The target was the allosteric (dimerisation) domain of a bacterial 2-isopropylmalate synthase, LeuA: MKLSLYQVHAVTEGTDAQATVSVKIEENDRTTVGQSADTDTLVASANAYLNALNKMLIKREKKSLYKNIEHQKIKGGV

The starting design was a 72-residue minibinder: SIAEAFAPVLEAAKTSPGLRRPVARFVDVIPSGEPTLRTTAENLREITEQAKKEGMSPNTIARSEDAIRALQ

Backbone model:
């Protein structure tokens, strides 16, 4: 698993300055992107990465399920 | 989810210099030479161990540890 994209966008200064972070990770042929926003850029970055990781784990499980779900028209008594 | 498990720890890192260091390593040094779930889990474990040392609740620590196990 490897970080392939890291983008930080500061949202206006006003009274609610926030950083929005996007993290893209790759594993084999899979990529996921996580996003988070926080006034603390470090926290936003960590949370975005955790979101991307969570999506990657879901894709791993979903891929396994899809191999079985080709049989998704369930017939009673088969 | 992993993000939900670490949310209290990341919130604490806003005000705890001790937590900010391992969180910064997690963010800055995503192991480009070792792009594995194992290396990621080690970074998260470092964060969790520091949270434990700072006295975060046992429930918070347990959720973080469970999330790390899910990566492995």
């Amino acid at each position: 698993m490897k970080l392939s994209l890291y983008q930080v966008h500061a949202v206006t200064e006003g009274t609610d300055a926030q950083a929005t972070v996007s993290v893209k990770i790759e594993e084999n042929d899979r990529t996921t992107v996580g996003q988070s926003a926080d006034t603390d850029t470090l926290v936003a970055s960590a949370n975005a990465y955790l979101n991307a990781l969570n999506k990657m784990l879901i894709k791993r499980e979903k891929k396994s399920l899809y191999k079985n779900i080709e049989h998704q028209k369930i017939k009673g008594g088969v | 989810s992993i993000a939900e498990a670490f949310a209290p720890v990341l919130e604490a890192a806003k005000t705890s210099p001790g937590l900010r260091r391992p969180v910064a390593r997690f963010v800055d040094v995503i192991p480009s030479g070792e792009p594995t779930l194992r290396t990621t889990a080690e970074n998260l474990r470092e964060i969790t161990e520091q949270a434990k040392k700072e006295g975060m609740s046992p429930n918070t620590i347990a959720r973080s540890e469970d999330a790390i196990r899910a990566l492995q």

The site centred on a largely hydrophobic target helix bearing Leu42, Val43, Ala46, Tyr49 and Leu50, bordered by acidic Asp38 and Asp40 and by the target's N-terminal strand. All structures and binding effects were predicted from modelled interfaces, and none was measured. Each variant was made from the parent sequence, the best design up to that point.

Variant 1 changed glycine 33 to lysine, proline 35 to alanine and threonine 36 to serine. The swaps were predicted to be harmless but no improvement, and were not kept. All three binder loop residues only grazed the target, and position 35 no longer rested on target Lys2.

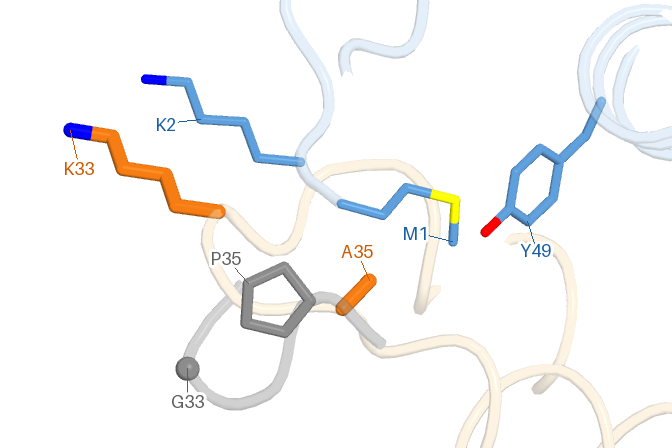
Proline 35 to alanine and glycine 33 to lysine (old side chains gray, new orange) near target Met1, Lys2 and Tyr49 (blue). Throughout, dashed lines are the polar contacts of just the one model drawn; a bond that most other predictions lack is treated as absent in the text.

Variant 2 combined alanine 3 to tyrosine, proline 35 to methionine and leucine 37 to glutamate. It tied with the parent sequence, which stayed. Binder Tyr3 met target Leu50, and binder Met35 met target Tyr49. Binder Glu37 formed a salt bridge with target Arg60 but approached target Glu27, so repulsion may have offset the gains.

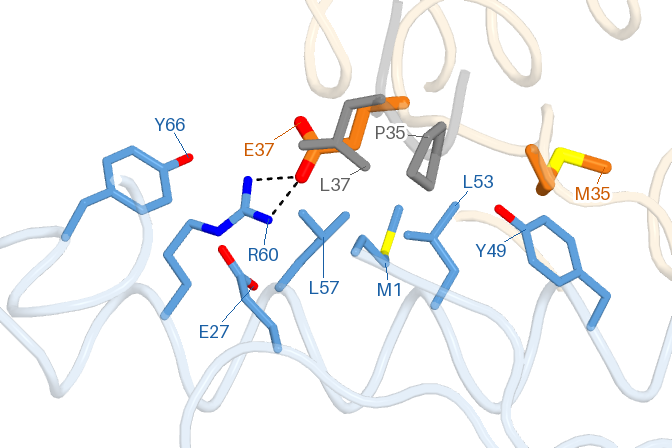
Leucine 37 to glutamate and proline 35 to methionine near target Glu27, Tyr49 and Arg60.

Variant 3 changed leucine 10 to tyrosine, phenylalanine 26 to tryptophan and leucine 37 to arginine. Far inferior by the score, it was dropped. Binder Leu10 and Phe26 had both covered target Ala46, and Leu37 had touched target Met1. Larger, more polar residues may have fitted poorly, but no reliable pose emerged to show which mattered.

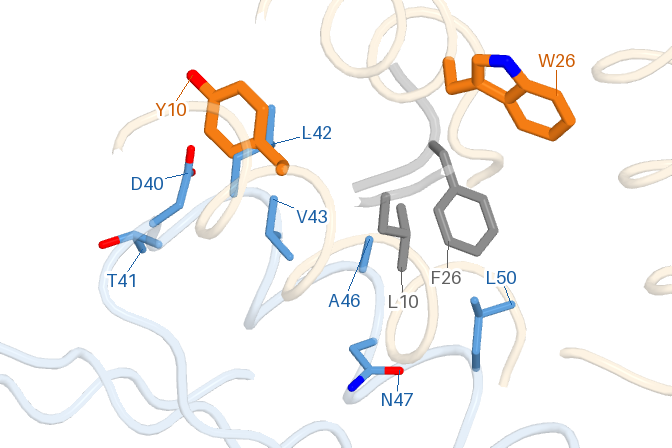
Phenylalanine 26 to tryptophan and leucine 10 to tyrosine, overlaid on the parent pose near target Ala46 and Leu50.

Variant 4 changed serine 1 to leucine and lysine 14 to isoleucine. The modelled interaction got weaker, and neither swap was kept. In the binder's first helix, Ile14 still touched target Val43 but lost lysine's salt bridge to Asp38 and its contact with Asp40. That probably outweighed the new packing of binder Leu1 against target Asn54 and Ile58.

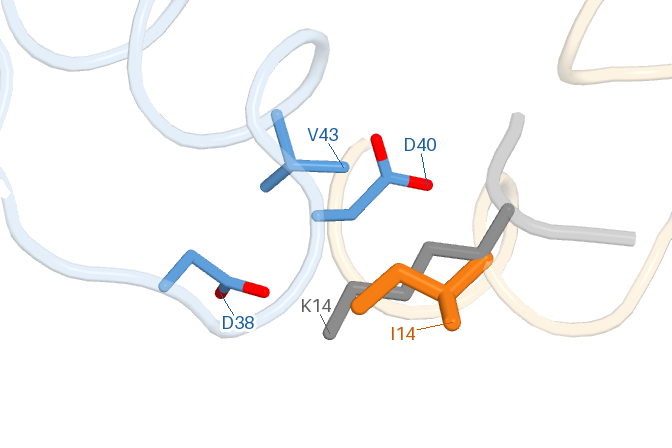
Lysine 14 to isoleucine near target Asp38, Asp40 and Val43.

Variant 5 carried leucine 10 to methionine, arginine 20 to tyrosine and isoleucine 30 to leucine. Predicted binding hardly moved, so the parent sequence stood. Binder Tyr20 replaced the salt bridge to target Asp40 with a hydrogen bond and still covered Leu42, perhaps a fair exchange. Binder Met10 and Leu30 retained target Ala46 and Tyr49, respectively.

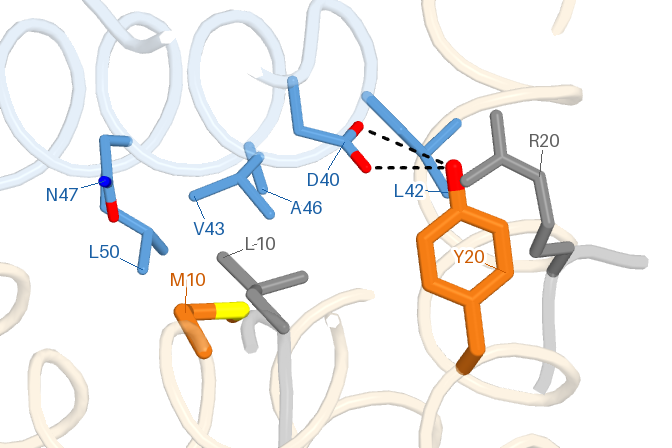
Leucine 10 to methionine and arginine 20 to tyrosine near target Asp40, Leu42 and Ala46.

Variant 6, arginine 20 to leucine with phenylalanine 26 to histidine, was predicted to be very harmful and was discarded. Its placement was uncertain. Leucine could not reproduce the salt bridge to target Asp40, and the smaller, polar histidine probably suited target Ala46, Tyr49 and Leu50 poorly. Either swap in this second binder helix could have been responsible.

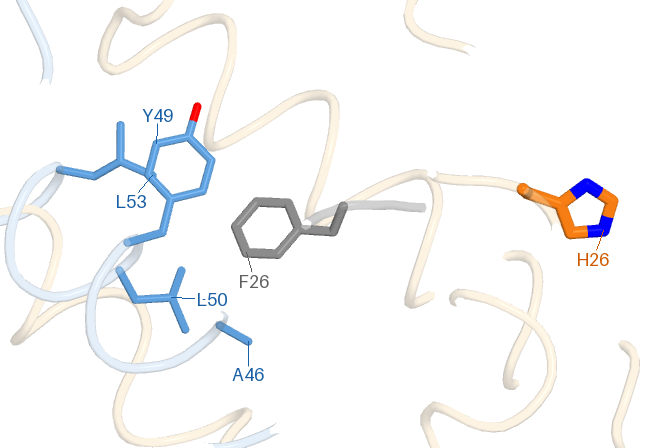
Phenylalanine 26 to histidine, overlaid on the parent pose near target Ala46, Tyr49 and Leu50.

Variant 7 changed proline 31 to alanine and threonine 36 to serine. It was superior by the score and became the parent sequence. Binder Ala31 reached target Tyr6, where proline had made no lasting contact, while Ser36 remained peripheral. Nearby, binder Pro35 shifted onto target Leu3 and Tyr49, and binder Leu37 reached target Leu53. Removing a helical proline may have let this region settle, though neither swap was tested alone.

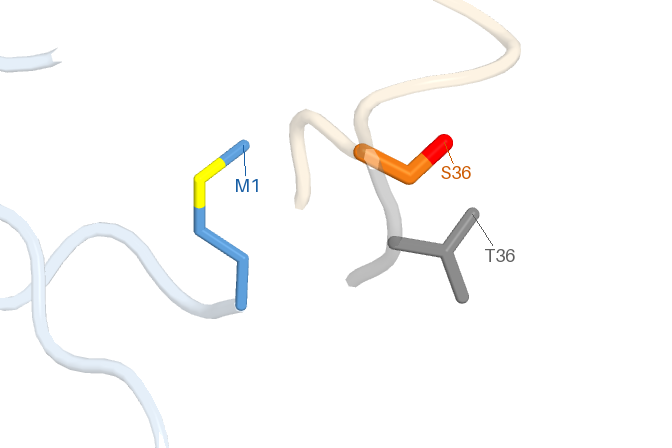
Threonine 36 to serine near target Met1.

Variant 8 changed alanine 24 to arginine and threonine 60 to glutamate. The pair was predicted to be neutral and was left behind. Binder Arg24 lay against target Leu42 as alanine had, and position 60, in the binder's fourth helix, stayed off the interface.

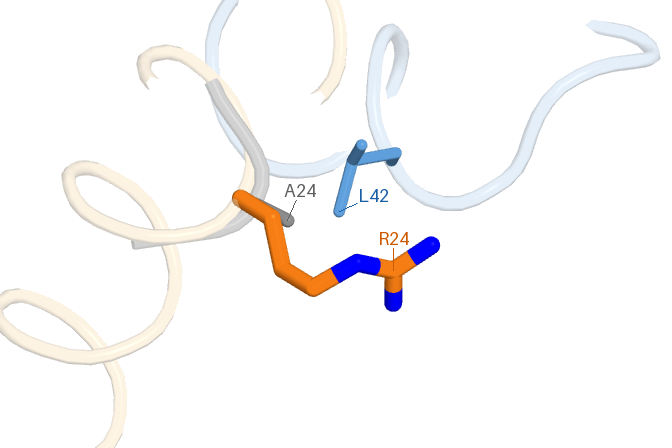
Alanine 24 to arginine near target Leu42.

Variant 9 combined serine 1 to alanine, alanine 24 to tryptophan and proline 35 to serine. It was inferior by the score and was rejected. Binder Ala1 gained a backbone hydrogen bond to target Asn54, but Trp24 found no partner beyond target Leu42. Binder Ser35 lost target Leu3 and binder Leu37 lost target Leu53, suggesting looser packing around the loop.

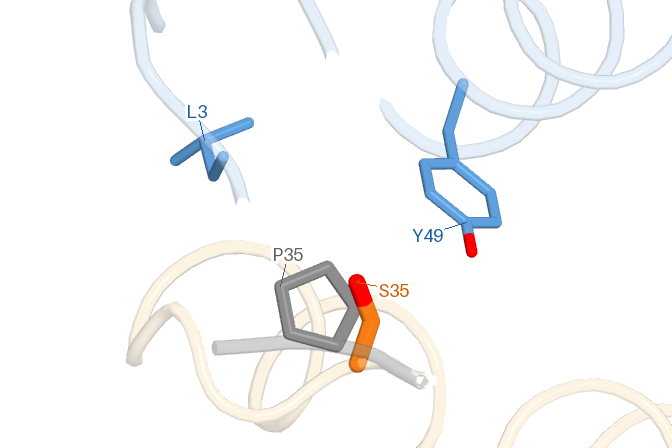
Proline 35 to serine near target Leu3 and Tyr49.

Variant 10 changed serine 1 to glutamine and isoleucine 30 to phenylalanine. The modelled interaction stayed about as strong, and the parent sequence remained. Binder Gln1 only brushed target Asn54. Binder Phe30 spread from target Tyr49 onto Leu3, Ser45 and Ala46, and the contacts did not explain why this brought no benefit.

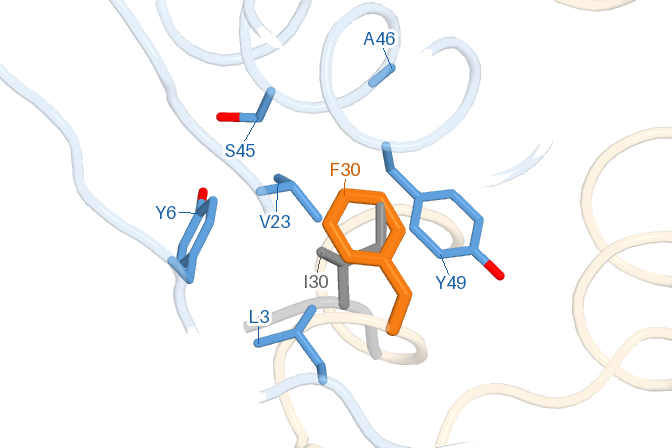
Isoleucine 30 to phenylalanine near target Leu3, Ser45, Ala46 and Tyr49.

Variant 11 changed valine 23 to serine and serine 36 to valine. Predicted binding became much weaker, and both were dropped. No dependable pose was found. Binder Val23 had leaned on target Leu42, whereas Ser36 had scarcely met the target. Lost hydrophobic packing or a loop strained by branched valine could have been the cause.

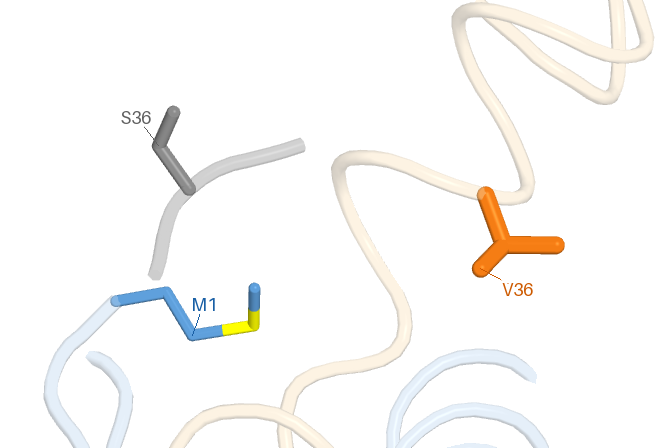
Serine 36 to valine, overlaid on the parent pose near target Met1.

Variant 12, leucine 10 to phenylalanine with proline 35 to alanine, was predicted to be helpful, and both swaps were carried forward. Binder Leu10 had covered only target Ala46 in the parent sequence, but Phe10 spanned Val43, Ala46 and Leu50. Binder Ala35 kept target Tyr49 and lost Leu3. A wider nonpolar ring on this hydrophobic patch seemed the likelier contributor, although its effect was not isolated.

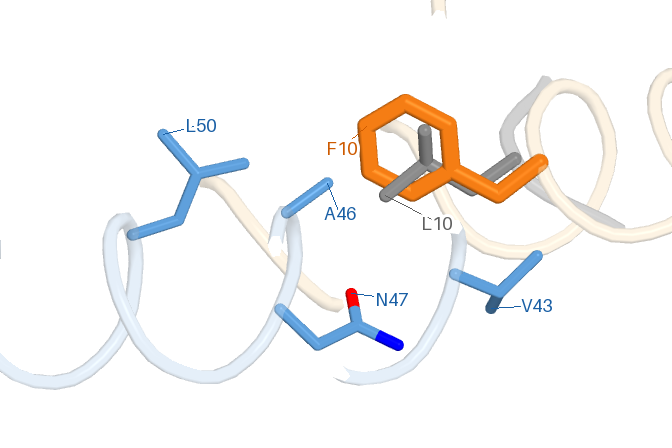
Leucine 10 to phenylalanine near target Val43, Ala46 and Leu50.

Variant 13 changed glycine 33 to lysine, leucine 37 to methionine and threonine 60 to glutamate. The modelled interaction got stronger, making this the parent sequence. Binder Lys33 now lay against target Leu3 and Leu5, presumably through its long hydrocarbon stem. It had not done so in variant 1, so the intervening swaps may have repositioned it. In the binder's third helix, flexible Met37 kept target Leu53 and added Met1, while binder Glu60 made no steady contact. The credit could not be divided.

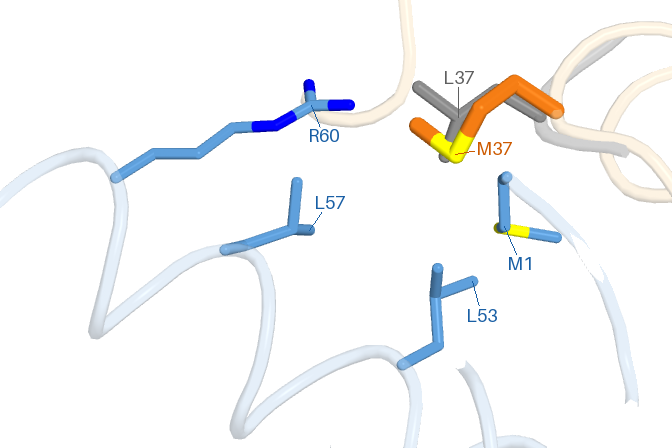
Leucine 37 to methionine near target Met1 and Leu53.

Variant 14 changed proline 22 to arginine and glutamate 49 to aspartate. It was about level by the score and was not adopted. Neither binder position engaged the target steadily before or after.

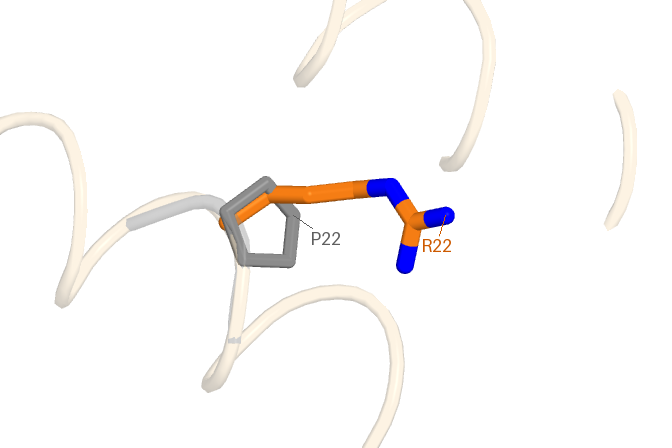
Proline 22 to arginine, with no target residue close enough to draw.

Variant 15 changed glutamate 11 to glutamine and methionine 56 to phenylalanine. These were predicted to be merely harmless, and the parent sequence stood. Binder Gln11 removed a like charge near target Asp38, but binder Phe10 lost target Val43, possibly cancelling any relief. Binder Phe56 stayed outside the interface.

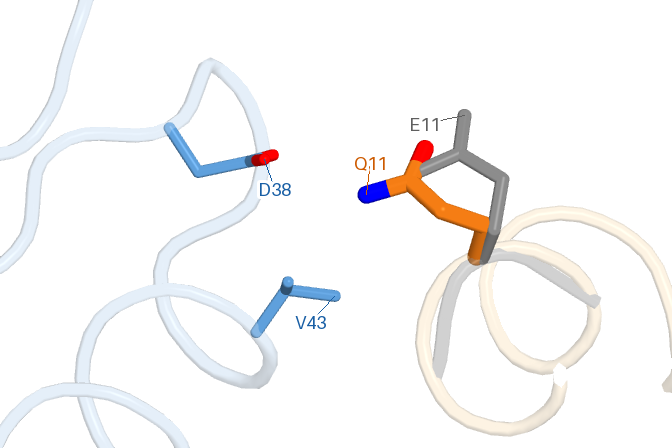
Glutamate 11 to glutamine near target Asp38 and Val43.

Variant 16 combined alanine 3 to tyrosine, valine 27 to arginine and alanine 31 to arginine. It was far inferior by the score and was discarded without a trustworthy pose. Binder Tyr3 had been tolerated in variant 2, casting suspicion on the arginines. Binder Val27 had nestled against target Leu42, Ser45 and Ala46, and Ala31 against target Tyr6, probably leaving little room for long, charged side chains.

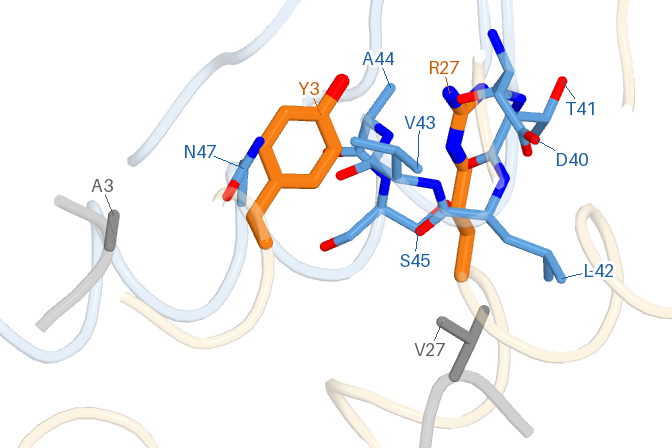
Valine 27 to arginine and alanine 3 to tyrosine, overlaid on the parent pose near target Leu42, Ser45 and Asn47.

Variant 17 changed serine 1 to aspartate and phenylalanine 26 to methionine. The pair was predicted to be harmful and was not kept. Binder position 1 remained marginal, while Met26 held target Ala46 but lost Tyr49 and Leu50. Hydrophobicity alone apparently could not replace the broad ring.

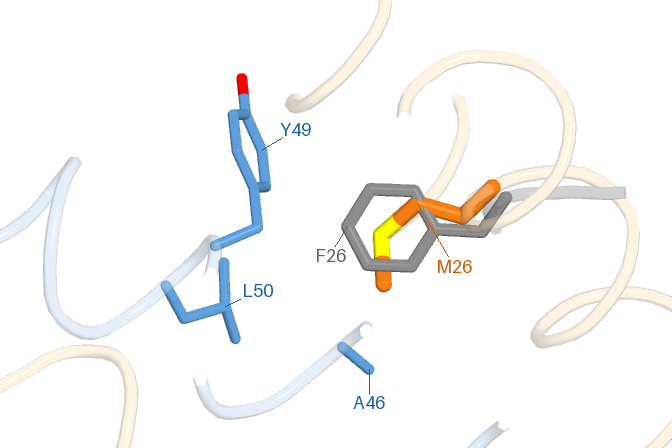
Phenylalanine 26 to methionine near target Ala46, Tyr49 and Leu50.

Variant 18 changed lysine 33 to glycine, serine 36 to threonine and serine 64 to leucine. The modelled interaction weakened, so the parent sequence was retained. Binder Gly33 gave up the packing against target Leu3 and Leu5, while binder positions 36 and 64 still made little or no contact. This supported a role for the lysine without proving it.

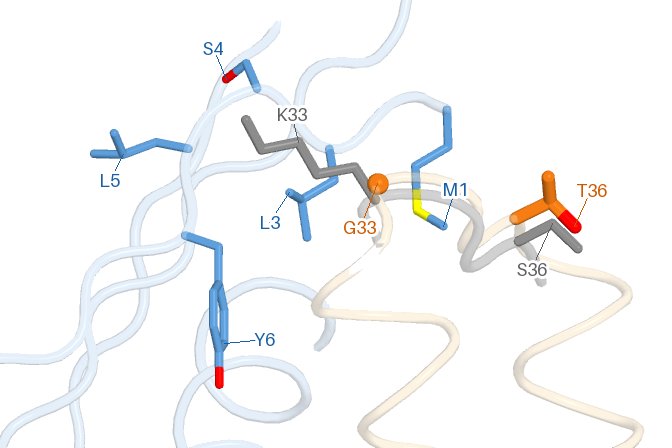
Lysine 33 to glycine and serine 36 to threonine near target Met1, Leu3 and Leu5.

The best design was variant 13, far superior to the start by the score and with a confidently modelled interface. It had acquired Phe10, Ala31, Lys33, Ala35, Ser36, Met37 and Glu60, giving this sequence: SIAEAFAPVFEAAKTSPGLRRPVARFVDVIASKEASMRTTAENLREITEQAKKEGMSPNEIARSEDAIRALQ

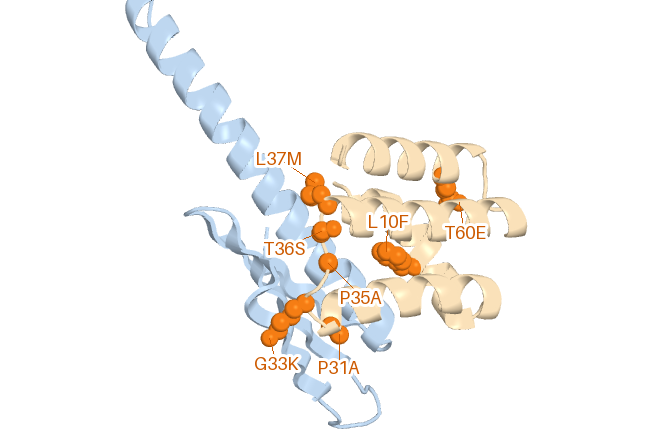
The final complex, with the target pale blue, the binder pale orange and side chains changed from the start as orange spheres.

The predictions favored a binder that covered the target helix with phenylalanines at positions 10 and 26 and a compact hydrophobe such as valine at 27. At the acidic edge, they favored binder Lys14 opposite target Asp38, and a salt-bridging or hydrogen-bonding side chain at binder position 20 opposite target Asp40. Along the target's N-terminal strand, they favored a hydrophobe at binder position 30, small alanine at 31 and long lysine at 33. Binder Met37 bridged target Met1 and Leu53, and binder Thr40, never varied, hydrogen-bonded to target Tyr49.

The binder changes to avoid, each inferred from combined swaps, were replacing Phe26, removing the charge at 14, putting serine at 23 or 35, and placing arginine at 27 or 31. Extra bulk at 24 or 30 brought no predicted gain.